The target is a DUF4783 domain-containing protein from a Saprospiraceae bacterium.

Target sequence: MMSNAFYTLKLTFVSLFLLFVTSSNAQTESGFFNALKNNDASGLQMYLQDQVDLCIIDNQQILLKKVALDKISDFLSTNKITNIEVMHKGASKDKSSQYKVAKITTSNGPFRFFVYSTSQEMGPKSVKEIRIDKF

Its binding site lay mainly on strands, spanning Met87 to Lys93, Ser97 to Val101, Arg112 to Tyr116 and Lys128 to Asp133. An 81-residue minibinder met this surface chiefly through its third helix and a terminal strand.

Starting binder: MTEEELEEILDDVEEVIDFLVETKEVSYEEVKELVRLLYKKLKENNIEISKSDIKYSVFMLFRRGKGKKPEERLNDWEFSV

Modelled complex:
Amino acid sequence: MMSNAFYTLKLTFVSLFLLFVTSSNAQTESGFFNALKNNDASGLQMYLQDQVDLCIIDNQQILLKKVALDKISDFLSTNKITNIEVMHKGASKDKSSQYKVAKITTSNGPFRFFVYSTSQEMGPKSVKEIRIDKF
Amino acid sequence: MTEEELEEILDDVEEVIDFLVETKEVSYEEVKELVRLLYKKLKENNIEISKSDIKYSVFMLFRRGKGKKPEERLNDWEFSV
Repeated sequence: MMSNAFYTLKLTFVSLFLLFVTSSNAQTESGFFNALKNNDASGLQMYLQDQVDLCIIDNQQILLKKVALDKISDFLSTNKITNIEVMHKGASKDKSSQYKVAKITTSNGPFRFFVYSTSQEMGPKSVKEIRIDKF
Repeated sequence: MTEEELEEILDDVEEVIDFLVETKEVSYEEVKELVRLLYKKLKENNIEISKSDIKYSVFMLFRRGKGKKPEERLNDWEFSV
């Protein structure tokens, strides 16, 4: 009799733990993408390095952070994002770099959004490269 | 993976290949080998990506691992969805 109650409690606890971990991971990865999903270019500023390699539809430039933000803001003003789906990601084994490729759904159709950080996570001043291409 | 499937992928990433070869960062054969190894590694990890999505990984692996052979470039990275 006691072992049935014990197993029921363990299963409930494990289920709650898995849900909590999933929610935490989504929130941790989503700071940059939350700003992006809300069409908040200024919210990206804290994540950008002082110079960013920015490519929007084959127009590639190495730009100061403020100029890059202006161009991203222009893009978002005409291509309002409604959904973001990360399609794949890579992380260097030495934990010095990561990248993500996402499909962004906008008012003018889908785009591919690439972001590269010289860090294990997308933290402050970590983003070095952003690319936006038609899907 | 067949040679036909490889050539289809290479056609889809032609812009990336042309850029990398034109700047003399890599040879066409190095790009072919990287694409083959990358696709195999992604399939082994049950990662389904479109041929168009491969071009970003190819571009990054050559740019960030300059001077390394394709196998070494892949071994430096882990991939997921």

Every structure and effect below was computed, with no laboratory measurement. Each variant was built from and compared with the incumbent, the best design so far. All substitutions were in the binder.

## Variant 1

S52Q with D76H was flagged by the model as probably indistinguishable from the incumbent and was not kept. In helix 3, Gln52 preserved serine's hydrogen bond to target Arg112. In helix 4, His76 retained a main-chain hydrogen bond to target Lys93, which needs no particular side chain.

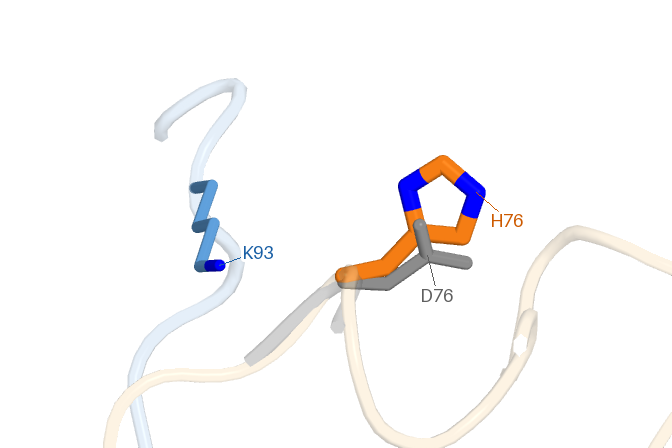
D76H near target Lys93, with the old side chain gray, the new one orange and target residues blue. These views use one predicted model apiece and draw its polar contacts as dashes; the text follows the consensus of the predictions, so the two can differ.

## Variant 2

For M60I with V81F, the predicted binding outlook was negative, and the pair was discarded. Met60, in helix 3, had rested against target Tyr99, Phe114 and Tyr116, while terminal Val81 only grazed the target. The variant could not be placed reliably, so neither substitution could be singled out.

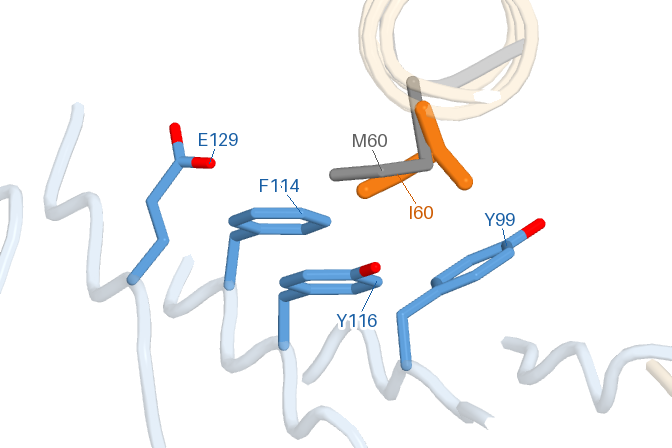
M60I with target Tyr99, Phe114, Tyr116 and Glu129.

## Variant 3

Y56N was predicted to leave binding about as it was and was not adopted. Tyr56, in helix 3, had contacted target Val101, Arg112 and Phe114 and hydrogen-bonded to Asp133. The smaller asparagine kept only Phe114, while binder Ser50 gained a hydrogen bond to target Arg112, perhaps compensating.

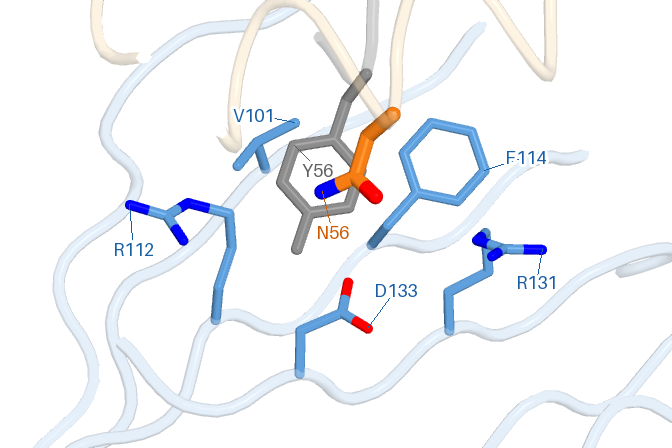
Y56N with target Val101, Arg112, Phe114, Arg131 and Asp133.

## Variant 4

The modelled interaction was essentially unaffected by Y56L, and the incumbent stood. Leucine reproduced tyrosine's packing without the hydrogen bond to target Asp133, suggesting that both ring and hydroxyl were dispensable.

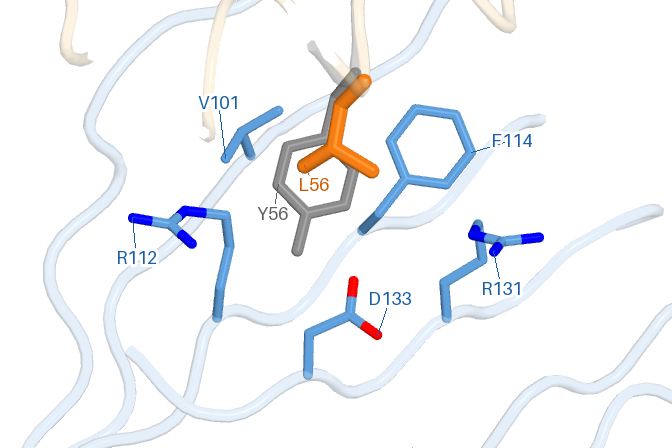
Y56L with target Val101, Arg112, Phe114, Arg131 and Asp133.

## Variant 5

Per the model, W77Y with E78Q probably lowered affinity, and both were dropped. On the binder's strand, Trp77 had covered target Gly90 to Ser92, Ser97 and Tyr99, while Glu78 paired with the Ala91 backbone and touched Lys93. No dependable arrangement emerged for the variant, leaving the cause unresolved.

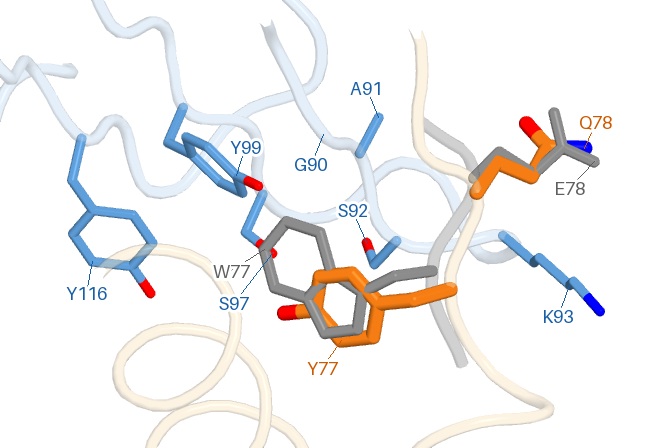
W77Y and E78Q with target Gly90 to Lys93, Ser97, Tyr99 and Tyr116.

## Variant 6

S57N was predicted to bind much like the incumbent and was set aside. Asparagine preserved this helix 3 serine's hydrogen bonds to target His88 and Tyr99, as might be expected of another small polar residue.

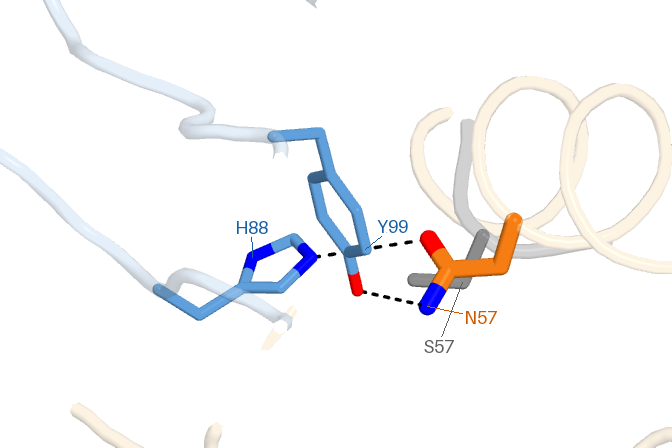
S57N with target His88 and Tyr99.

## Variant 7

The computed binding outlook for Y56N with L74V was strongly positive, and this variant became the incumbent. Asn56 gave up most of tyrosine's contacts, but touched target Phe114 and hydrogen-bonded to Arg131. Binder Ser57 lost its hydrogen bonds. Because Y56N alone had been neutral, the gain implicated Val74, by itself or together with Asn56. Position 74, in helix 4, made no steady target contact before or after, so its effect was presumably indirect.

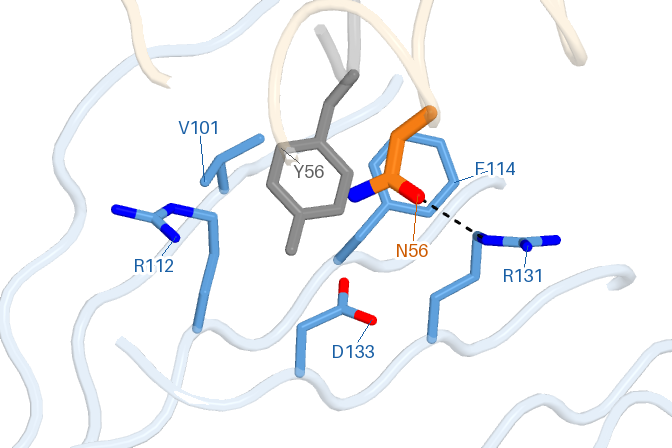
Y56N with target Val101, Arg112, Phe114, Arg131 and Asp133.

## Variant 8

R64D was predicted to weaken binding and was rejected. Arg64, in helix 3, had formed a salt bridge with target Asp94 and hydrogen bonds with Ser96 and Ser97. Aspartate found no lasting partner, possibly because it was too short.

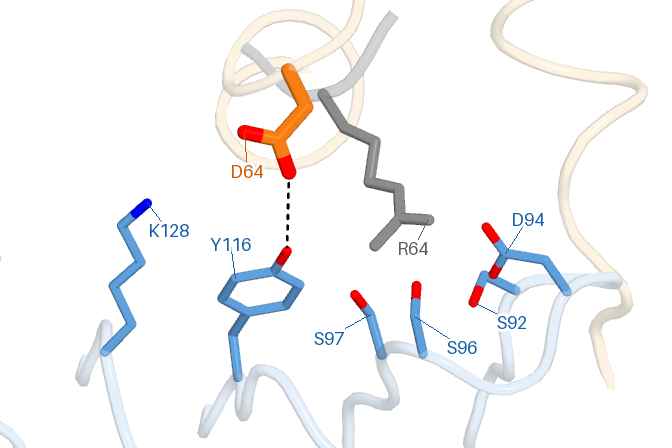
R64D with target Ser92, Asp94, Ser96, Ser97, Tyr116 and Lys128.

## Variant 9

The modelled interaction suffered with N56Q, so asparagine stayed. The longer amide still touched target Phe114 but traded Arg131 for Arg112 and Asp133, and binder Asp53 lost contact with target His88. Extra length may have placed the amide less suitably.

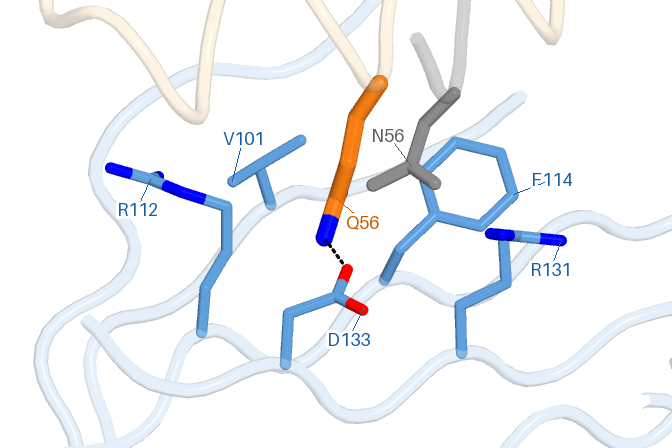
N56Q with target Val101, Arg112, Phe114, Arg131 and Asp133.

## Variant 10

I54L with S57I boosted the predicted affinity, and both were carried forward. Ser57 had by now only brushed target Tyr99, whereas isoleucine settled against it, and binder Asp53 gained a hydrogen bond to target His88. A nonpolar side chain plausibly suited the aromatic ring, although Leu54, in the same helix but without steady target contact, may also have contributed.

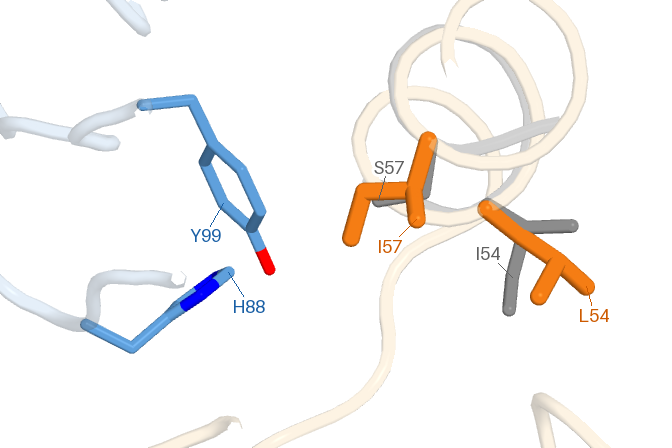
S57I and I54L with target His88 and Tyr99.

## Variant 11

D53N with S80Y was flagged by the model as probably far looser than the incumbent and was discarded. Asp53, in helix 3, had formed a salt bridge with target Arg112 and a hydrogen bond with His88, while Ser80 paired with the Lys89 backbone. The binder shifted, and neither replacement held a steady contact. Lost charge, added bulk or both could have been responsible.

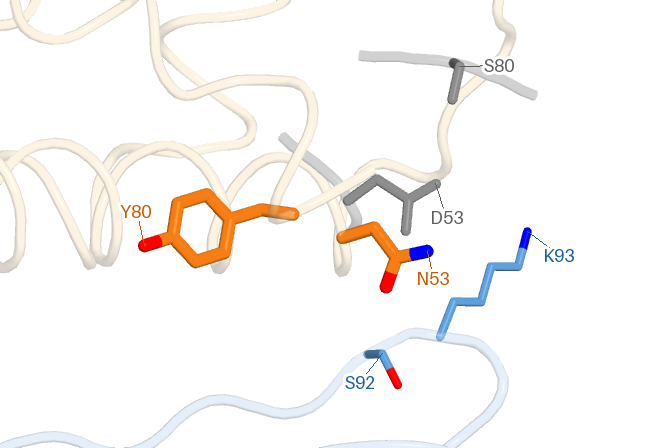
D53N and S80Y with target Ser92 and Lys93, the old binder overlaid on the new pose.

## Variant 12

For M60K with E78K, the predicted binding outlook was strongly negative, and neither was kept. Lys60 gained a salt bridge to target Glu129 but lost methionine's contact with Tyr99. Lys78 retained its backbone bond to target Ala91 but no longer touched Lys93. Placing charge among aromatic rings, or lysine near lysine, may have been costly.

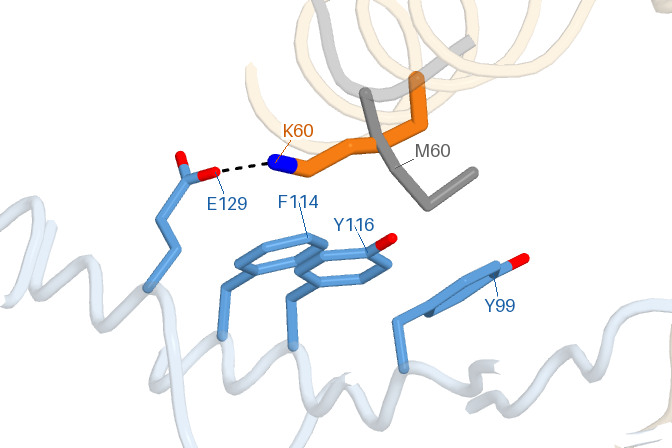
M60K with target Tyr99, Phe114, Tyr116 and Glu129.

## Variant 13

R64E was predicted to strengthen binding and joined the incumbent. Arg64 had by this stage lain against target Tyr116 and Lys128, forming a salt bridge with Glu129. Glutamate kept arginine's hydrogen bond to Tyr116 and paired with Lys128, replacing like charges with opposite ones. Its greater reach may explain the contrast with aspartate, though that was tried in an earlier incumbent.

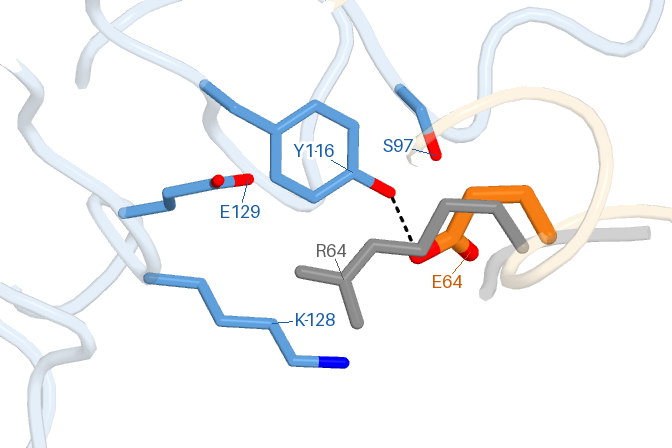
R64E with target Ser97, Tyr116, Lys128 and Glu129.

## Variant 14

The computed interaction suffered with D53Q, so aspartate remained. Glutamine still touched target Val101 and Arg112 but lost the Arg112 salt bridge and the His88 hydrogen bond. This lone substitution suggested that the carboxylate mattered.

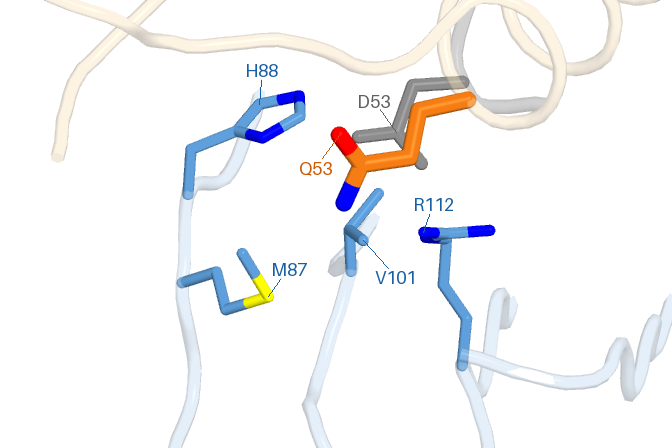
D53Q with target Met87, His88, Val101 and Arg112.

## Variant 15

Per the model, M60V probably made little difference to affinity, and it was not adopted. Valine kept methionine's contact with target Tyr116 but lost Tyr99. A smaller nonpolar residue thus seemed tolerable here.

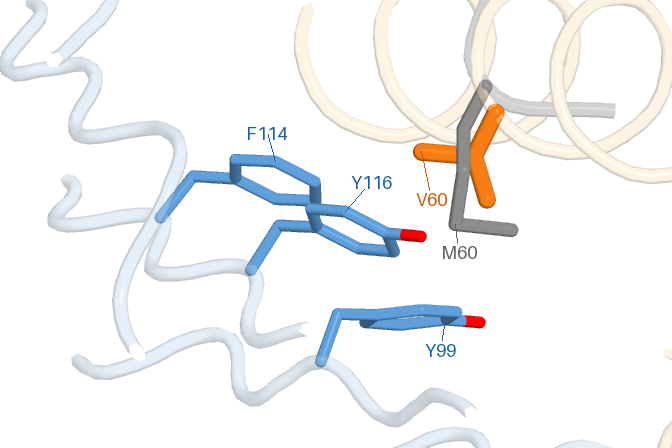
M60V with target Tyr99, Phe114 and Tyr116.

## Variant 16

W77H was predicted to bind more loosely than the incumbent and was rejected. Histidine touched only target Ala91 and Ser92, giving up Gly90 and Ser97 to Tyr99. Its smaller ring apparently could not span the surface that tryptophan had covered.

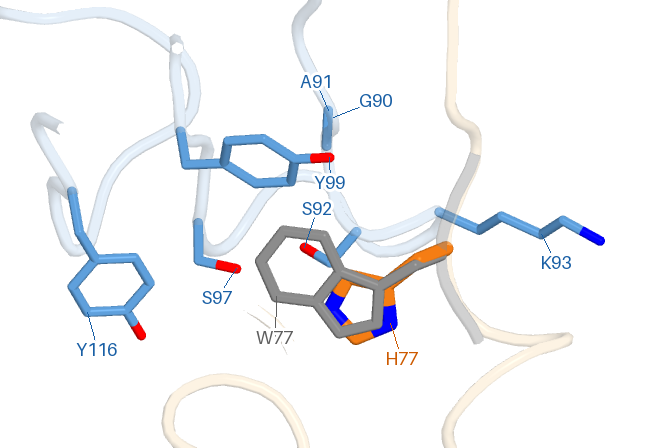
W77H with target Gly90 to Lys93, Ser97, Tyr99 and Tyr116.

## Variant 17

The computed binding outlook for K24L was positive, and it was carried forward. Neither residue at this helix 1 position steadily touched the target. Binder Ile49 gained contact with target His88, but no direct interaction explained the result.

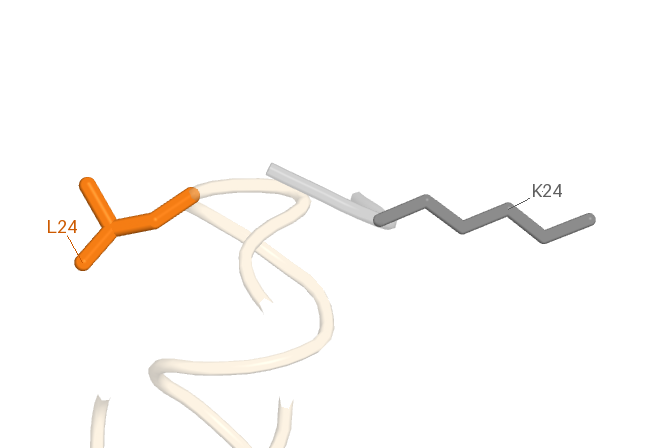
K24L, with the old binder overlaid on the new pose and no target residue close enough to draw.

## Variant 18

N56L with E78S was predicted to weaken binding, and the incumbent stood. Leucine retained asparagine's contacts with target Phe114 and Arg131. Ser78 kept the Ala91 backbone pairing and added a hydrogen bond there, but lost Lys93, while binder Ser52 lost its bond to target Asp133. Leucine had been tolerated earlier, which hinted at position 78 without isolating it.

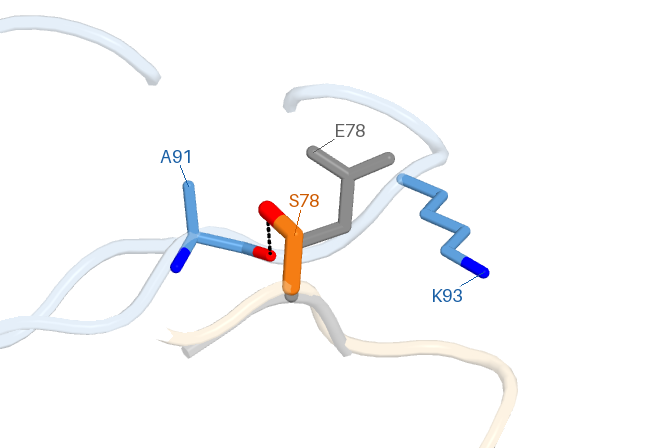
E78S with target Ala91 and Lys93.

## What the target favors

The best design carried K24L, I54L, Y56N, S57I, R64E and L74V. Its interface was modelled confidently, and it was predicted to bind far better than the starting design.

Final binder: MTEEELEEILDDVEEVIDFLVETLEVSYEEVKELVRLLYKKLKENNIEISKSDLKNIVFMLFREGKGKKPEERVNDWEFSV

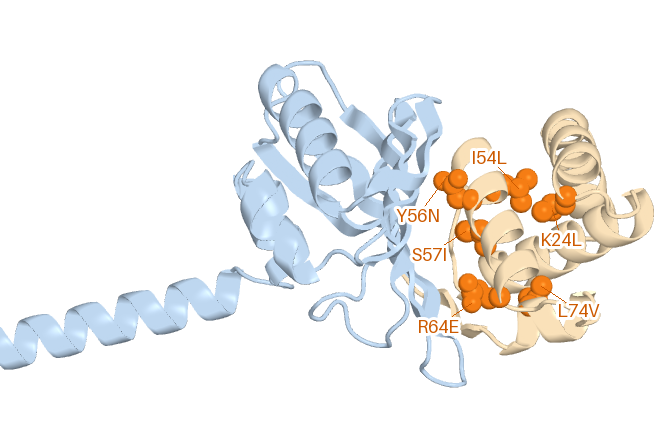
The final complex, with the target pale blue, the binder pale orange and side chains differing from the start as orange spheres.

The predictions favored a binder strand paired with the backbone of target Lys89 and Ala91, with a broad tryptophan at position 77 reaching across to target Tyr99. Along helix 3, they favored aspartate at 53 for target Arg112 and His88, nonpolar residues at 57 and 60 against target Tyr99 and Tyr116, and glutamate at 64 near target Tyr116 and Lys128. Position 56, beside target Phe114, accepted several side chains, with asparagine preferred to glutamine. Leu24 and, alongside Asn56, Val74 appeared to help without steady target contact.

The predictions argued against neutralizing Asp53, shrinking Trp77 or placing a short acid at 64. Replacing Glu78 and introducing lysine at 60 also looked risky, although these were tested only in combination with another substitution.